The target was a nuclear transport factor 2 family protein from a Betaproteobacteria bacterium.

Target sequence: MTGEATMNEVLLAERALYRAMIDKDFAALERILAPDLVYAHSTAVAETKQEYLAGVAAGLYDYESIVSHDVRVRVHAPVALIDGVCDMRVGAKEQPKDLIHLLFVLVWVNVDGAWRLEHRHAIRIKAE

Starting nanobody, numbered sequentially along the chain: QVKLEESGGGSVQAGGSLRLSCAASGHIDSDYAWGWFRQVPGKEREGVARISRSDGGTWYADSVRDRFTISQDNAKNTVYLQMNSLKLEDTAIYYCTLYEVGDGPILEGEIVWGQGTQVTVSS

The predicted pose of the binder on its target:
């Protein structure tokens, strides 16, 4: 697999992750999220896979839109890093959503040909 | 370190109006949101209104929509709640809050609470 093809696979995995988060597609989330995931929210709370999925199910993070830009991919097989800026409209279920701007990193690990999310970390980009 | 001081509570007849104010001391990050909560003794606190400091987006509980208006003056670190057409069920202790806008759960210790101001609506 070429380096360009691997980078494209990881970018597709990122898009699939965001689609699954927005759609609350738990089957997809189970496949994409690594069993030992660390999900660190911009509110300084780090969750396990089970805690994060429970939060999505409970409507704590009801995503309306997730768009990344200025994205850089670095491949150190079987690991890949994605970092960039993420514009996210999110809030609790049945409440207004806030548009937030995040500086983020995603750590992906390839396991038997599938890219799984091992770590997500984001911090807020403060408004001027 | 940030402290909130509420004012403007009191007693009013049903159908009347009150304006609550809450001033913050200290620096407030623009990606925080102002909130108003209320509590009837013996019941859980409930959200009343919210305004985002960054984009001015608002939210209101259904029970107060069209009667209450939240507004802010960020240069003065102050949030307001204009309460019109007050009803008996609006009687409660009202708390202003500041909390972080983000993509994760809000920890109880990360919410800044005022001491509360009593609003009493009588017939």
């Amino acid at each position: 697999m070429t380096g360009e093809a691997t980078m494209n696979e990881v970018l597709l995995a990122e898009r699939a992750l965001y689609r699954a988060m927005i759609d609350k597609d738990f089957a997809a989330l189970e496949r994409i999220l690594a069993p030992d995931l660390v999900y660190a929210h911009s509110t300084a709370v780090a969750e396990t896979k089970q805690e994060y999925l429970a939060g999505v199910a409970a409507g704590l993070y009801d995503y309306e839109s997730i768009v990344s830009h200025d994205v850089r991919v670095r491949v150190h097989a079987p690991v890949a890093l994605i970092d960039g800026v993420c514009d996210m409209r999110v809030g609790a279920k049945e409440q207004p959503k806030d548009l937030i701007h995040l500086l983020f990193v995603l750590v992906w690990v390839n396991v038997d040909g599938a890219w799984r999310l091992e770590h997500r970390h984001a911090i807020r980009i403060k408004a001027e | 370190q940030v402290k909130l001081e509420e004012s403007g509570g009191g007693s009013v007849q049903a159908g009347g109006s009150l304006r609550l104010s809450c001033a913050a001391s200290g620096h407030i990050d623009s990606d925080y949101a102002w909130g108003w909560f209320r509590q009837v003794p013996g019941k859980e606190r409930e959200g009343v209104a919210r305004i985002s400091r960054s984009d001015g987006g608002t939210w209101y509980a259904d029970s107060v929509r069209d009667r209450f208006t939240i507004s802010q003056d960020n240069a003065k670190n102050t949030v307001y709640l204009q309460m019109n057409s007050l009803k008996l069920e609006d009687t409660a202790i009202y708390y202003c809050t500041l909390y972080e806008v983000g993509d994760g759960p809000i920890l109880e210790g990360e919410i800044v609470w005022g001491q509360g101001t009593q609003v009493t609506v009588s017939s």

All complexes of target and binder were computer models, so the binding outcomes drawn from them are predictions rather than measurements.

The first step combined Ser30→His in CDR1, Ser52→Ala in CDR2 and Gly102→Tyr in CDR3, and the variant was predicted to bind far more weakly than the starting design, which remained the reference. The two serines had only grazed the target's Ala127 and Asp98, respectively, while the glycine lay close to its Ser42, Thr43, Val90 and Ile100. The variant could not be placed reliably on the target. An aromatic ring may have crowded the glycine's site, but no substitution could be singled out.

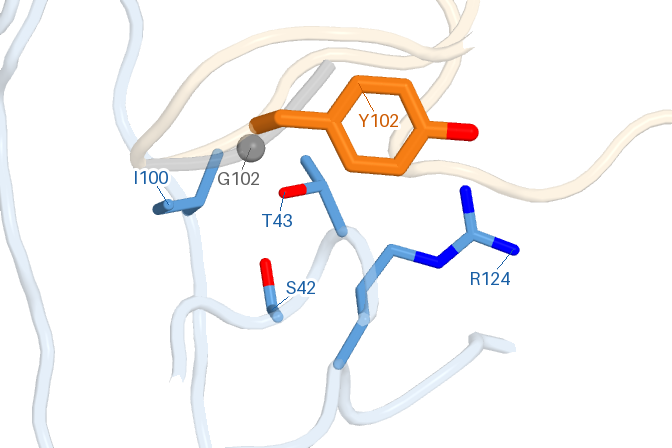
Gly102→Tyr beside target Ser42, Thr43, Ile100 and Arg124, with the old side chain in gray, the new one in orange and target residues in blue. These views use one predicted model apiece and draw its polar contacts as dashes; only those that persist from model to model count as bonds in the text.

Asp55→Met in CDR2, together with Asp103→Tyr and Gly104→Thr in CDR3, was expected to reduce affinity sharply and was not kept. The binder's Asp103 had hydrogen-bonded to target His41 and Ser42, rested against His41 and Met88, and formed a salt bridge with Arg120. No dependable complex emerged. Losing that network plausibly outweighed any benefit of removing the binder's Asp55 from beside the like-charged target Asp98, although threonine at 104 may also have contributed.

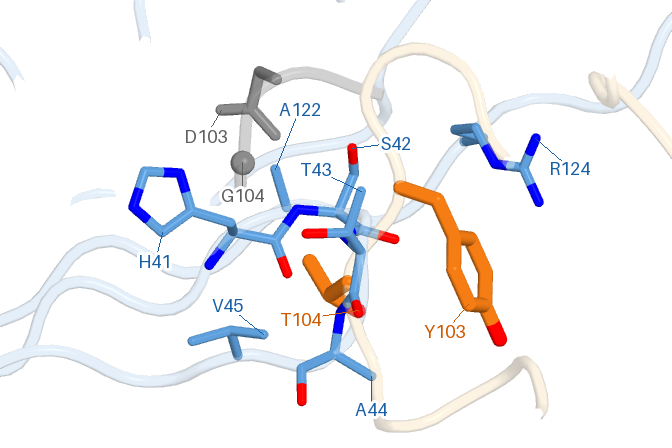
Asp103→Tyr and Gly104→Thr, laid onto the earlier design's pose, near target His41, Ser42, Thr43 and Val45.

With Asp29→Glu in CDR1, Trp59→Leu in CDR2 and Gly102→Phe in CDR3, the nanobody was a poorer predicted binder, and the reference stood. Its Asp29 had paired with target Lys126, and its Trp59 had lain against the target loop residues Gln95 and Pro96. Glutamate preserved the charge, but leucine offered less surface than tryptophan and phenylalanine added bulk. The pose was too uncertain to show which mattered.

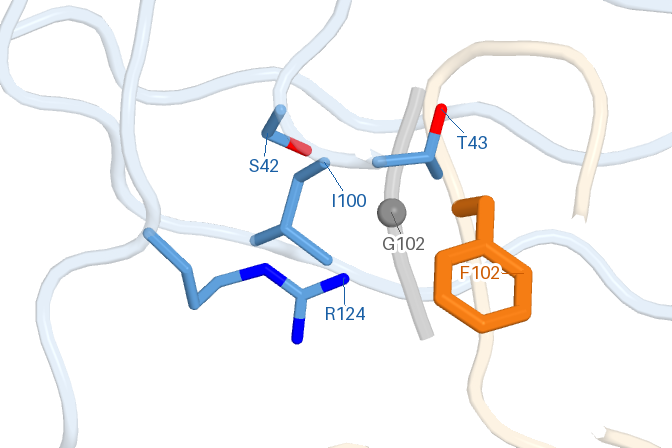
Gly102→Phe near target Ser42, Thr43, Ile100 and Arg124.

The next step, Gly104→Glu alone, was predicted to weaken binding greatly and was discarded. This CDR3 glycine had made only glancing contact with target His41, Thr43 and Tyr61, yet replacing it left no convincing pose. The position may have lacked room for a long, charged side chain, or the loop may have needed a backbone shape that glycine adopts most easily.

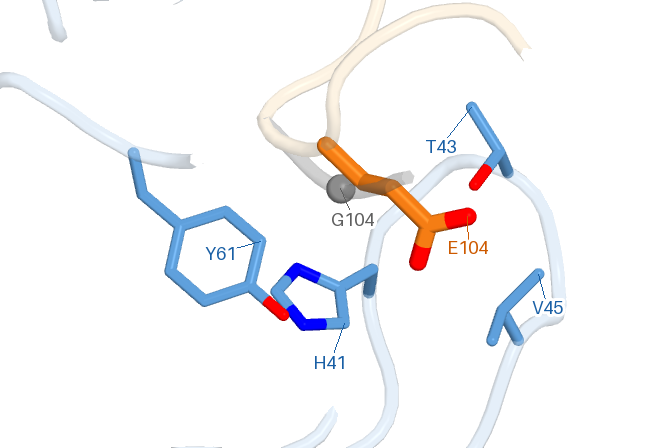
Gly104→Glu near target His41, Thr43, Val45 and Tyr61.

A variant carrying Asp31→Leu in CDR1 with Gly102→Arg and Gly104→Asp in CDR3 was expected to have lower affinity and was set aside. Leucine could not maintain the salt bridge from the binder's Asp31 to target Arg124, and both glycines had given way to charged residues. Without a reliable complex, these effects could not be separated.

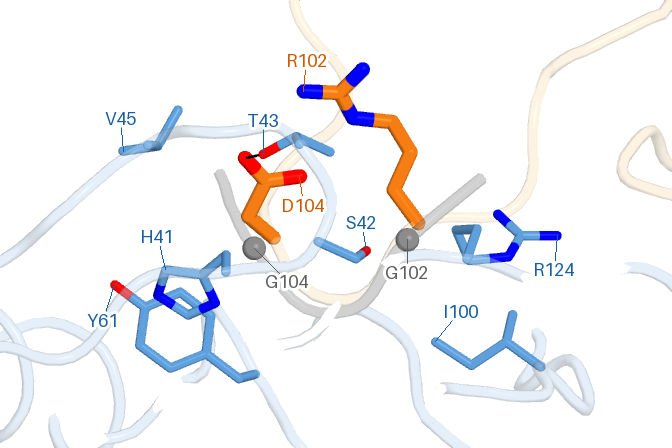
Gly104→Asp and Gly102→Arg near target His41, Thr43, Tyr61, Ile100 and Arg124.

Asp31→Thr, Ser54→Arg and Val101→Leu, one in each CDR, produced a far better predicted binder, which became the reference with all three substitutions. Thr31 gave up the salt bridge to target Arg124 and only brushed that region. Arg54 reached target His101, where serine had made no stable contact. Leu101 lay against target Asp98, as valine had, and added a backbone hydrogen bond to Arg124.

Elsewhere, the binder's Glu100 gained a salt bridge to target Lys126, its Asp103 came against target Leu102, and its Asp55 no longer sat close to target Asp98. These shifts suggested a better-seated interface, but the credit belonged to the combination.

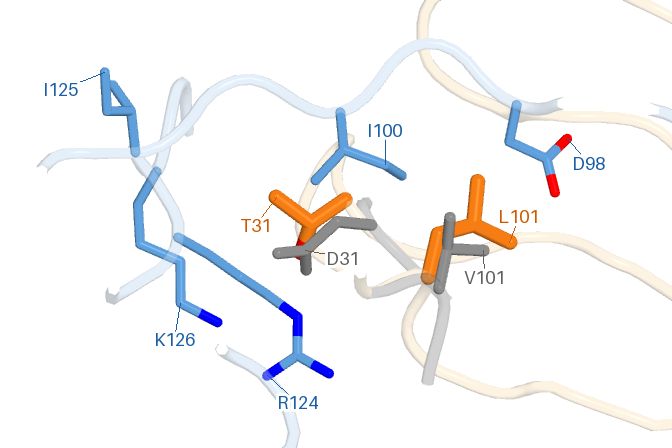
Val101→Leu and Asp31→Thr with target Asp98, Ile100, Arg124, Ile125 and Lys126.

Glu100→Leu in CDR3 was expected to reduce affinity severely and was not adopted. Leucine still lay against target Arg124 but lost the salt bridges to both Arg124 and Lys126, and the neighbouring binder Leu101 lost its backbone hydrogen bond. A new bond from binder Ser30 to the backbone of target Ala127 did not make up for this. The basic patch apparently needed a negative charge as well as a surface to rest on.

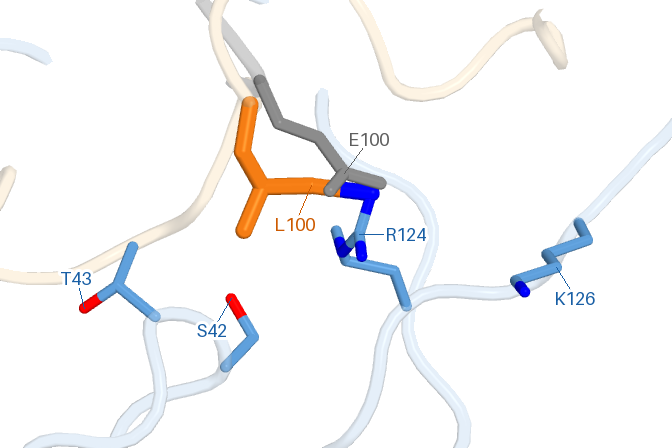
Glu100→Leu beside target Ser42, Thr43, Arg124 and Lys126.

One position along, Leu101→Glu was predicted to bind much more weakly, so leucine stayed. The backbone hydrogen bond to target Arg124 survived, but packing against target Asp98 was replaced by the close approach of two negative charges. Repulsion was the likely cause: adjacent binder residues faced oppositely charged parts of the target.

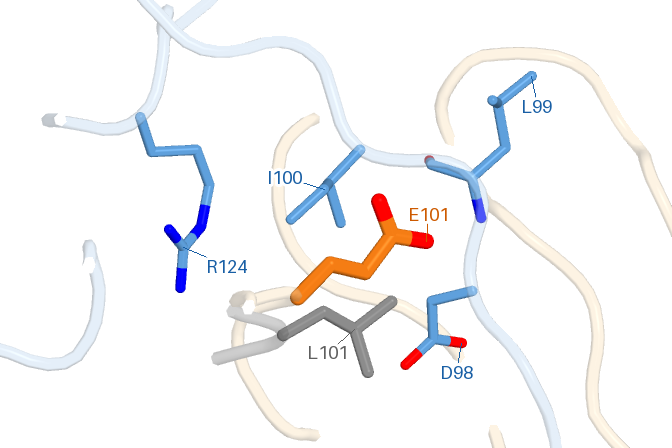
Leu101→Glu with target Asp98, Leu99, Ile100 and Arg124.

Gly104→Pro gave a much poorer predicted binder and was rejected. Proline pressed against target His41 and Tyr61 more fully than glycine had, and binder Asp29 and Arg50 picked up contacts with target Lys126 and Pro96. Within CDR3, however, Glu100 lost its bridge to target Lys126, Asp103 left target Leu102, and Pro105 left target Tyr61. The rigid ring seemed to gain its contacts by displacing its neighbours.

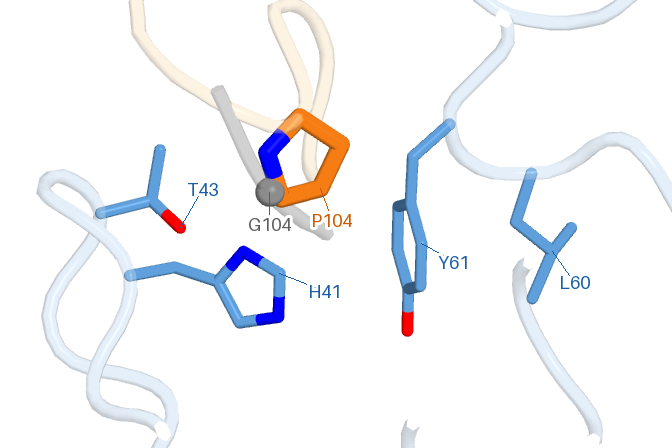
Gly104→Pro near target His41, Thr43, Leu60 and Tyr61.

The following step, Gly104→Ser, was expected to lower affinity and left the reference unchanged. Serine met target His41 and Tyr61 and hydrogen-bonded to Thr43. Meanwhile, binder Asp103 exchanged target Met88 and Leu102 for Ile100, and binder Pro105 exchanged target His41 for Leu60. Even a small side chain appeared to shift the loop, albeit at a lower cost than proline.

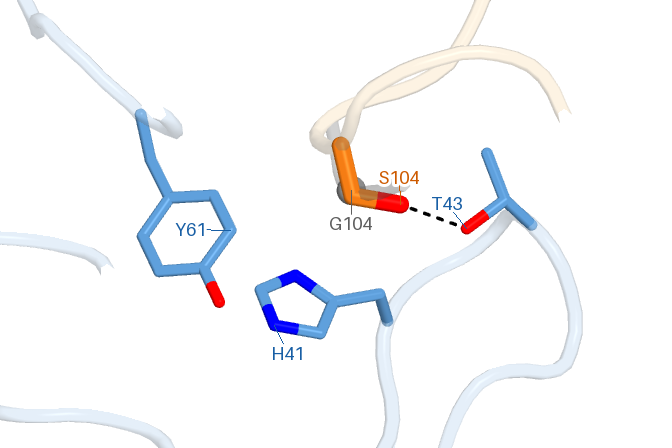
Gly104→Ser near target His41, Thr43 and Tyr61.

With Ser52→Asn in CDR2, the nanobody was predicted to bind more tightly, and this variant became the reference. Serine had held no lasting contact in the previous reference, whereas asparagine hydrogen-bonded to target Asp98. Its longer, neutral amide probably suited the site because it could reach the carboxylate and donate a hydrogen bond without adding negative charge.

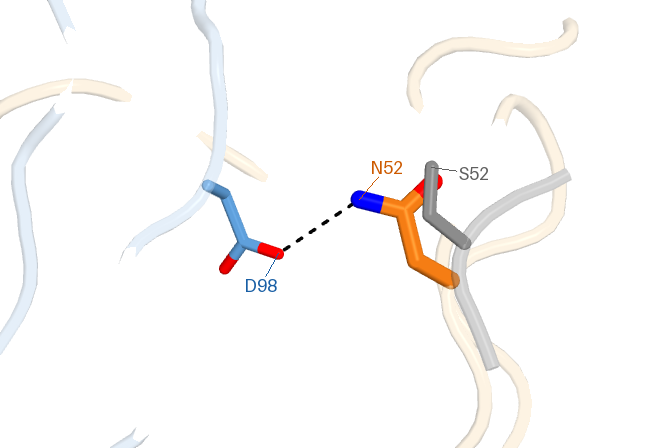
Ser52→Asn with target Asp98.

Pro105→Ile in CDR3 yielded a poorer predicted binder and was not retained. Both residues made a backbone hydrogen bond to target Thr43, but proline had nestled against target His41, Val45 and Tyr61, while isoleucine rested on Leu60 instead. Hydrophobicity alone seemed insufficient, and the compact ring probably both fitted this surface and steadied the loop.

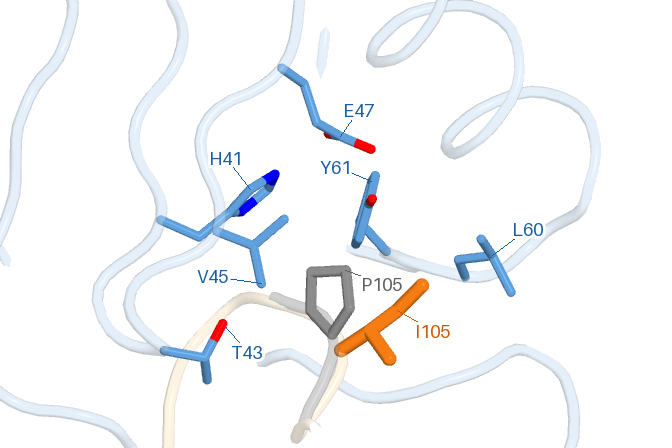
Pro105→Ile among target His41, Thr43, Val45, Leu60 and Tyr61.

Three CDR3 substitutions, Leu101→Ile, Asp103→Ala and Ile106→Met, were together expected to reduce affinity greatly, and none was carried forward. No trustworthy pose was obtained. The binder's Ile106 had scarcely touched target Thr43, and isoleucine at 101 kept the nonpolar character of the residue facing target Asp98. Suspicion therefore fell on Ala103, which lacked the carboxylate that had engaged target Ser42 and Arg120, though this step did not isolate it.

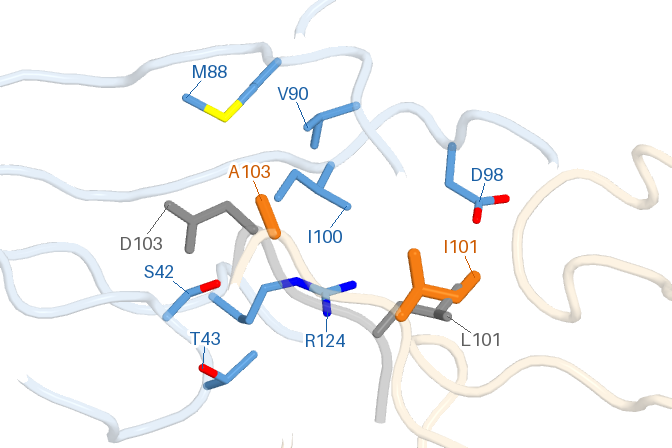
Asp103→Ala and Leu101→Ile near target Ser42, Met88, Asp98, Ile100 and Arg124.

Arg50→Leu and Asn52→Val in CDR2, combined with Gly102→Glu in CDR3, were predicted to weaken binding substantially and were dropped. The binder's Arg50 had lain against target Pro96 and formed a salt bridge with Asp98, the same residue its Asn52 engaged. Nonpolar replacements could supply neither bond to that carboxylate. The complex was again uncertain, and the contribution of Glu102 remained unknown.

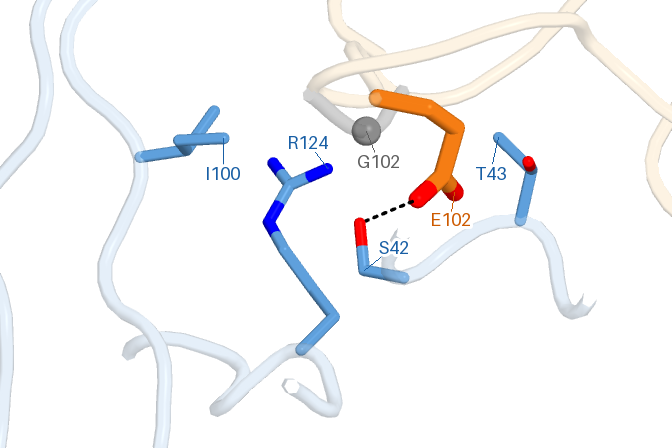
Gly102→Glu near target Ser42, Thr43, Ile100 and Arg124.

Asp55→Glu in CDR2 was expected to enhance affinity and was taken into the reference. Aspartate had made no persistent contact, but glutamate formed a salt bridge with target Arg89 and a hydrogen bond to the backbone of Leu99. The binder's Arg54 also gained a bond to that backbone. One extra methylene apparently brought these partners within reach, outweighing a renewed closeness to the negative target Asp98.

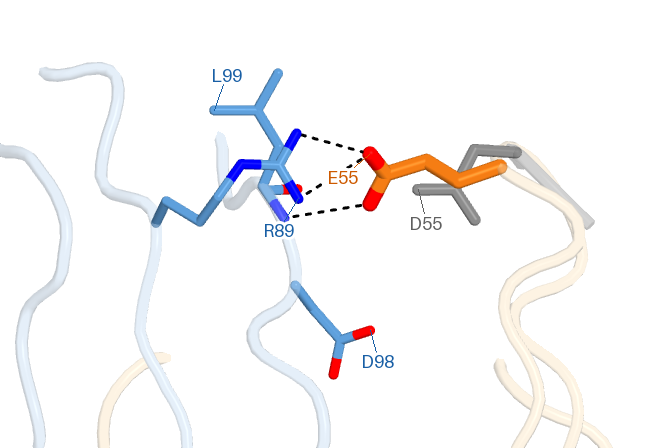
Asp55→Glu with target Arg89, Asp98 and Leu99.

Gly104→Gln made the nanobody a far poorer predicted binder, and glycine was kept. Glutamine lay against target His41, Thr43, Val45 and Tyr61 and hydrogen-bonded to Thr43, while CDR1 gained contacts with target Arg124, Lys126 and Ala127. However, binder Asn52 and Arg54 lost their hydrogen bonds to target Asp98 and Leu99, and binder Asp103 left target Met88. As with proline and serine, filling this position seemed to unsettle contacts elsewhere.

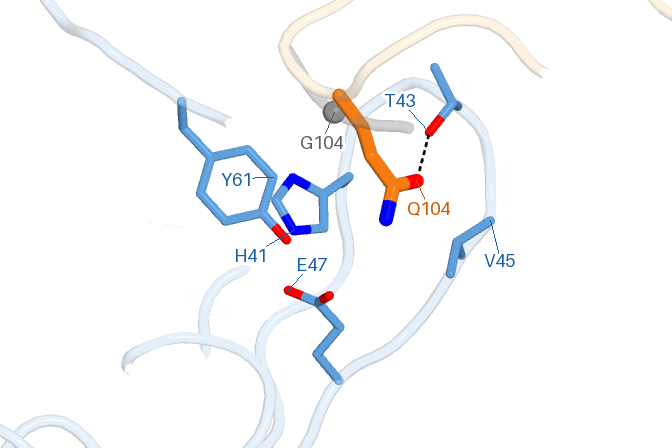
Gly104→Gln near target His41, Thr43, Val45, Glu47 and Tyr61.

The single substitution Asp103→Leu in CDR3 was predicted to bind far more weakly and was discarded. Leucine is similar to aspartate in size and branching, but its side chain could neither hydrogen-bond to target Ser42 nor pair with Arg120, and no credible pose remained. Consistent with the variants containing tyrosine or alanine here, this pointed to the carboxylate as an anchor of the interface.

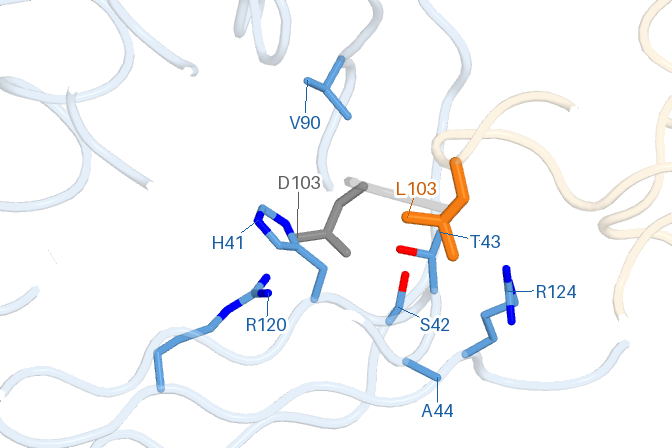
Asp103→Leu, laid onto the earlier design's pose, near target His41, Ser42, Thr43, Val90 and Arg120.

Arg54→Ile in CDR2 was expected to reduce affinity, so the reference kept its arginine. That residue had hydrogen-bonded to the backbone of target Leu99, whereas isoleucine found no stable partner. A long, polar side chain apparently suited this target strand better than a short, nonpolar one.

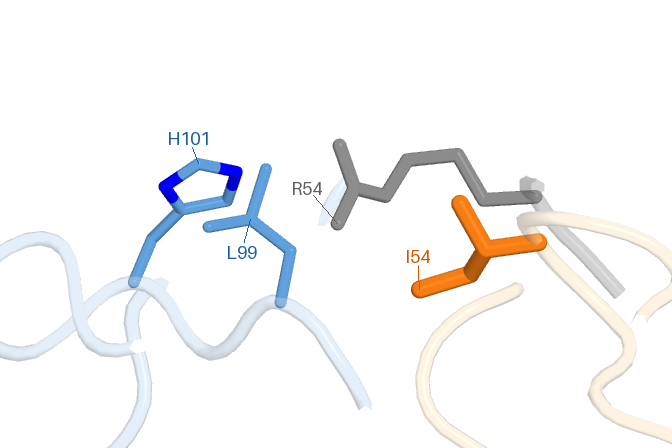
Arg54→Ile beside target Leu99 and His101.

The best design carried Asp31→Thr, Ser52→Asn, Ser54→Arg, Asp55→Glu and Val101→Leu. It was predicted to bind far more tightly than the starting nanobody, and its interface was modelled with confidence.

Final sequence: QVKLEESGGGSVQAGGSLRLSCAASGHIDSTYAWGWFRQVPGKEREGVARINRREGGTWYADSVRDRFTISQDNAKNTVYLQMNSLKLEDTAIYYCTLYELGDGPILEGEIVWGQGTQVTVSS

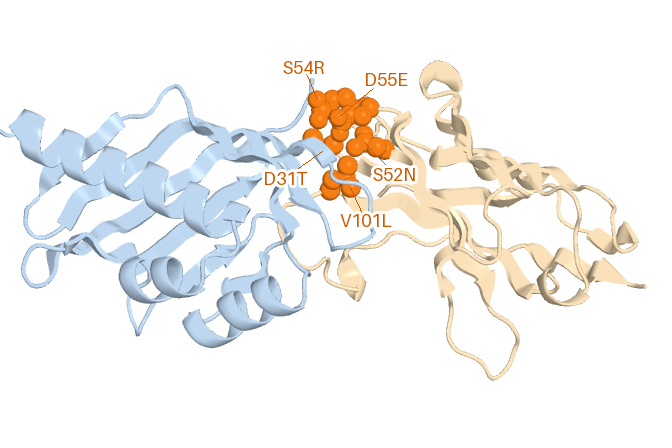
The whole final complex, with the target in pale blue, the binder in pale orange and the side chains that differ from the start as orange spheres.

Overall, the predictions favoured an interface anchored by two acidic CDR3 residues: Asp103, engaging target His41, Ser42 and Arg120, and Glu100, bridging target Arg124 and Lys126. They also favoured an uncharged residue such as leucine at binder position 101, and proline at 105 against target His41, Val45 and Tyr61. In CDR2, the preference was for polar side chains with enough reach: Arg50 and Asn52 for target Asp98, Arg54 for the backbone of target Leu99, and Glu55 for target Arg89. Binder Trp59 and Leu107 supplied packing against target Gln95 and Pro96 and against Val45, respectively, though neither was tested alone.

The predictions argued against nonpolar replacements for the acidic anchors or Arg54, and against an acid at binder position 101. Every replacement of the binder's Gly104 fared worse, even those that added contacts. Its Gly102 also appeared safer left alone, although it was only ever changed alongside other residues. The models favoured new bonds from CDR2 that left the fit of CDR3 undisturbed.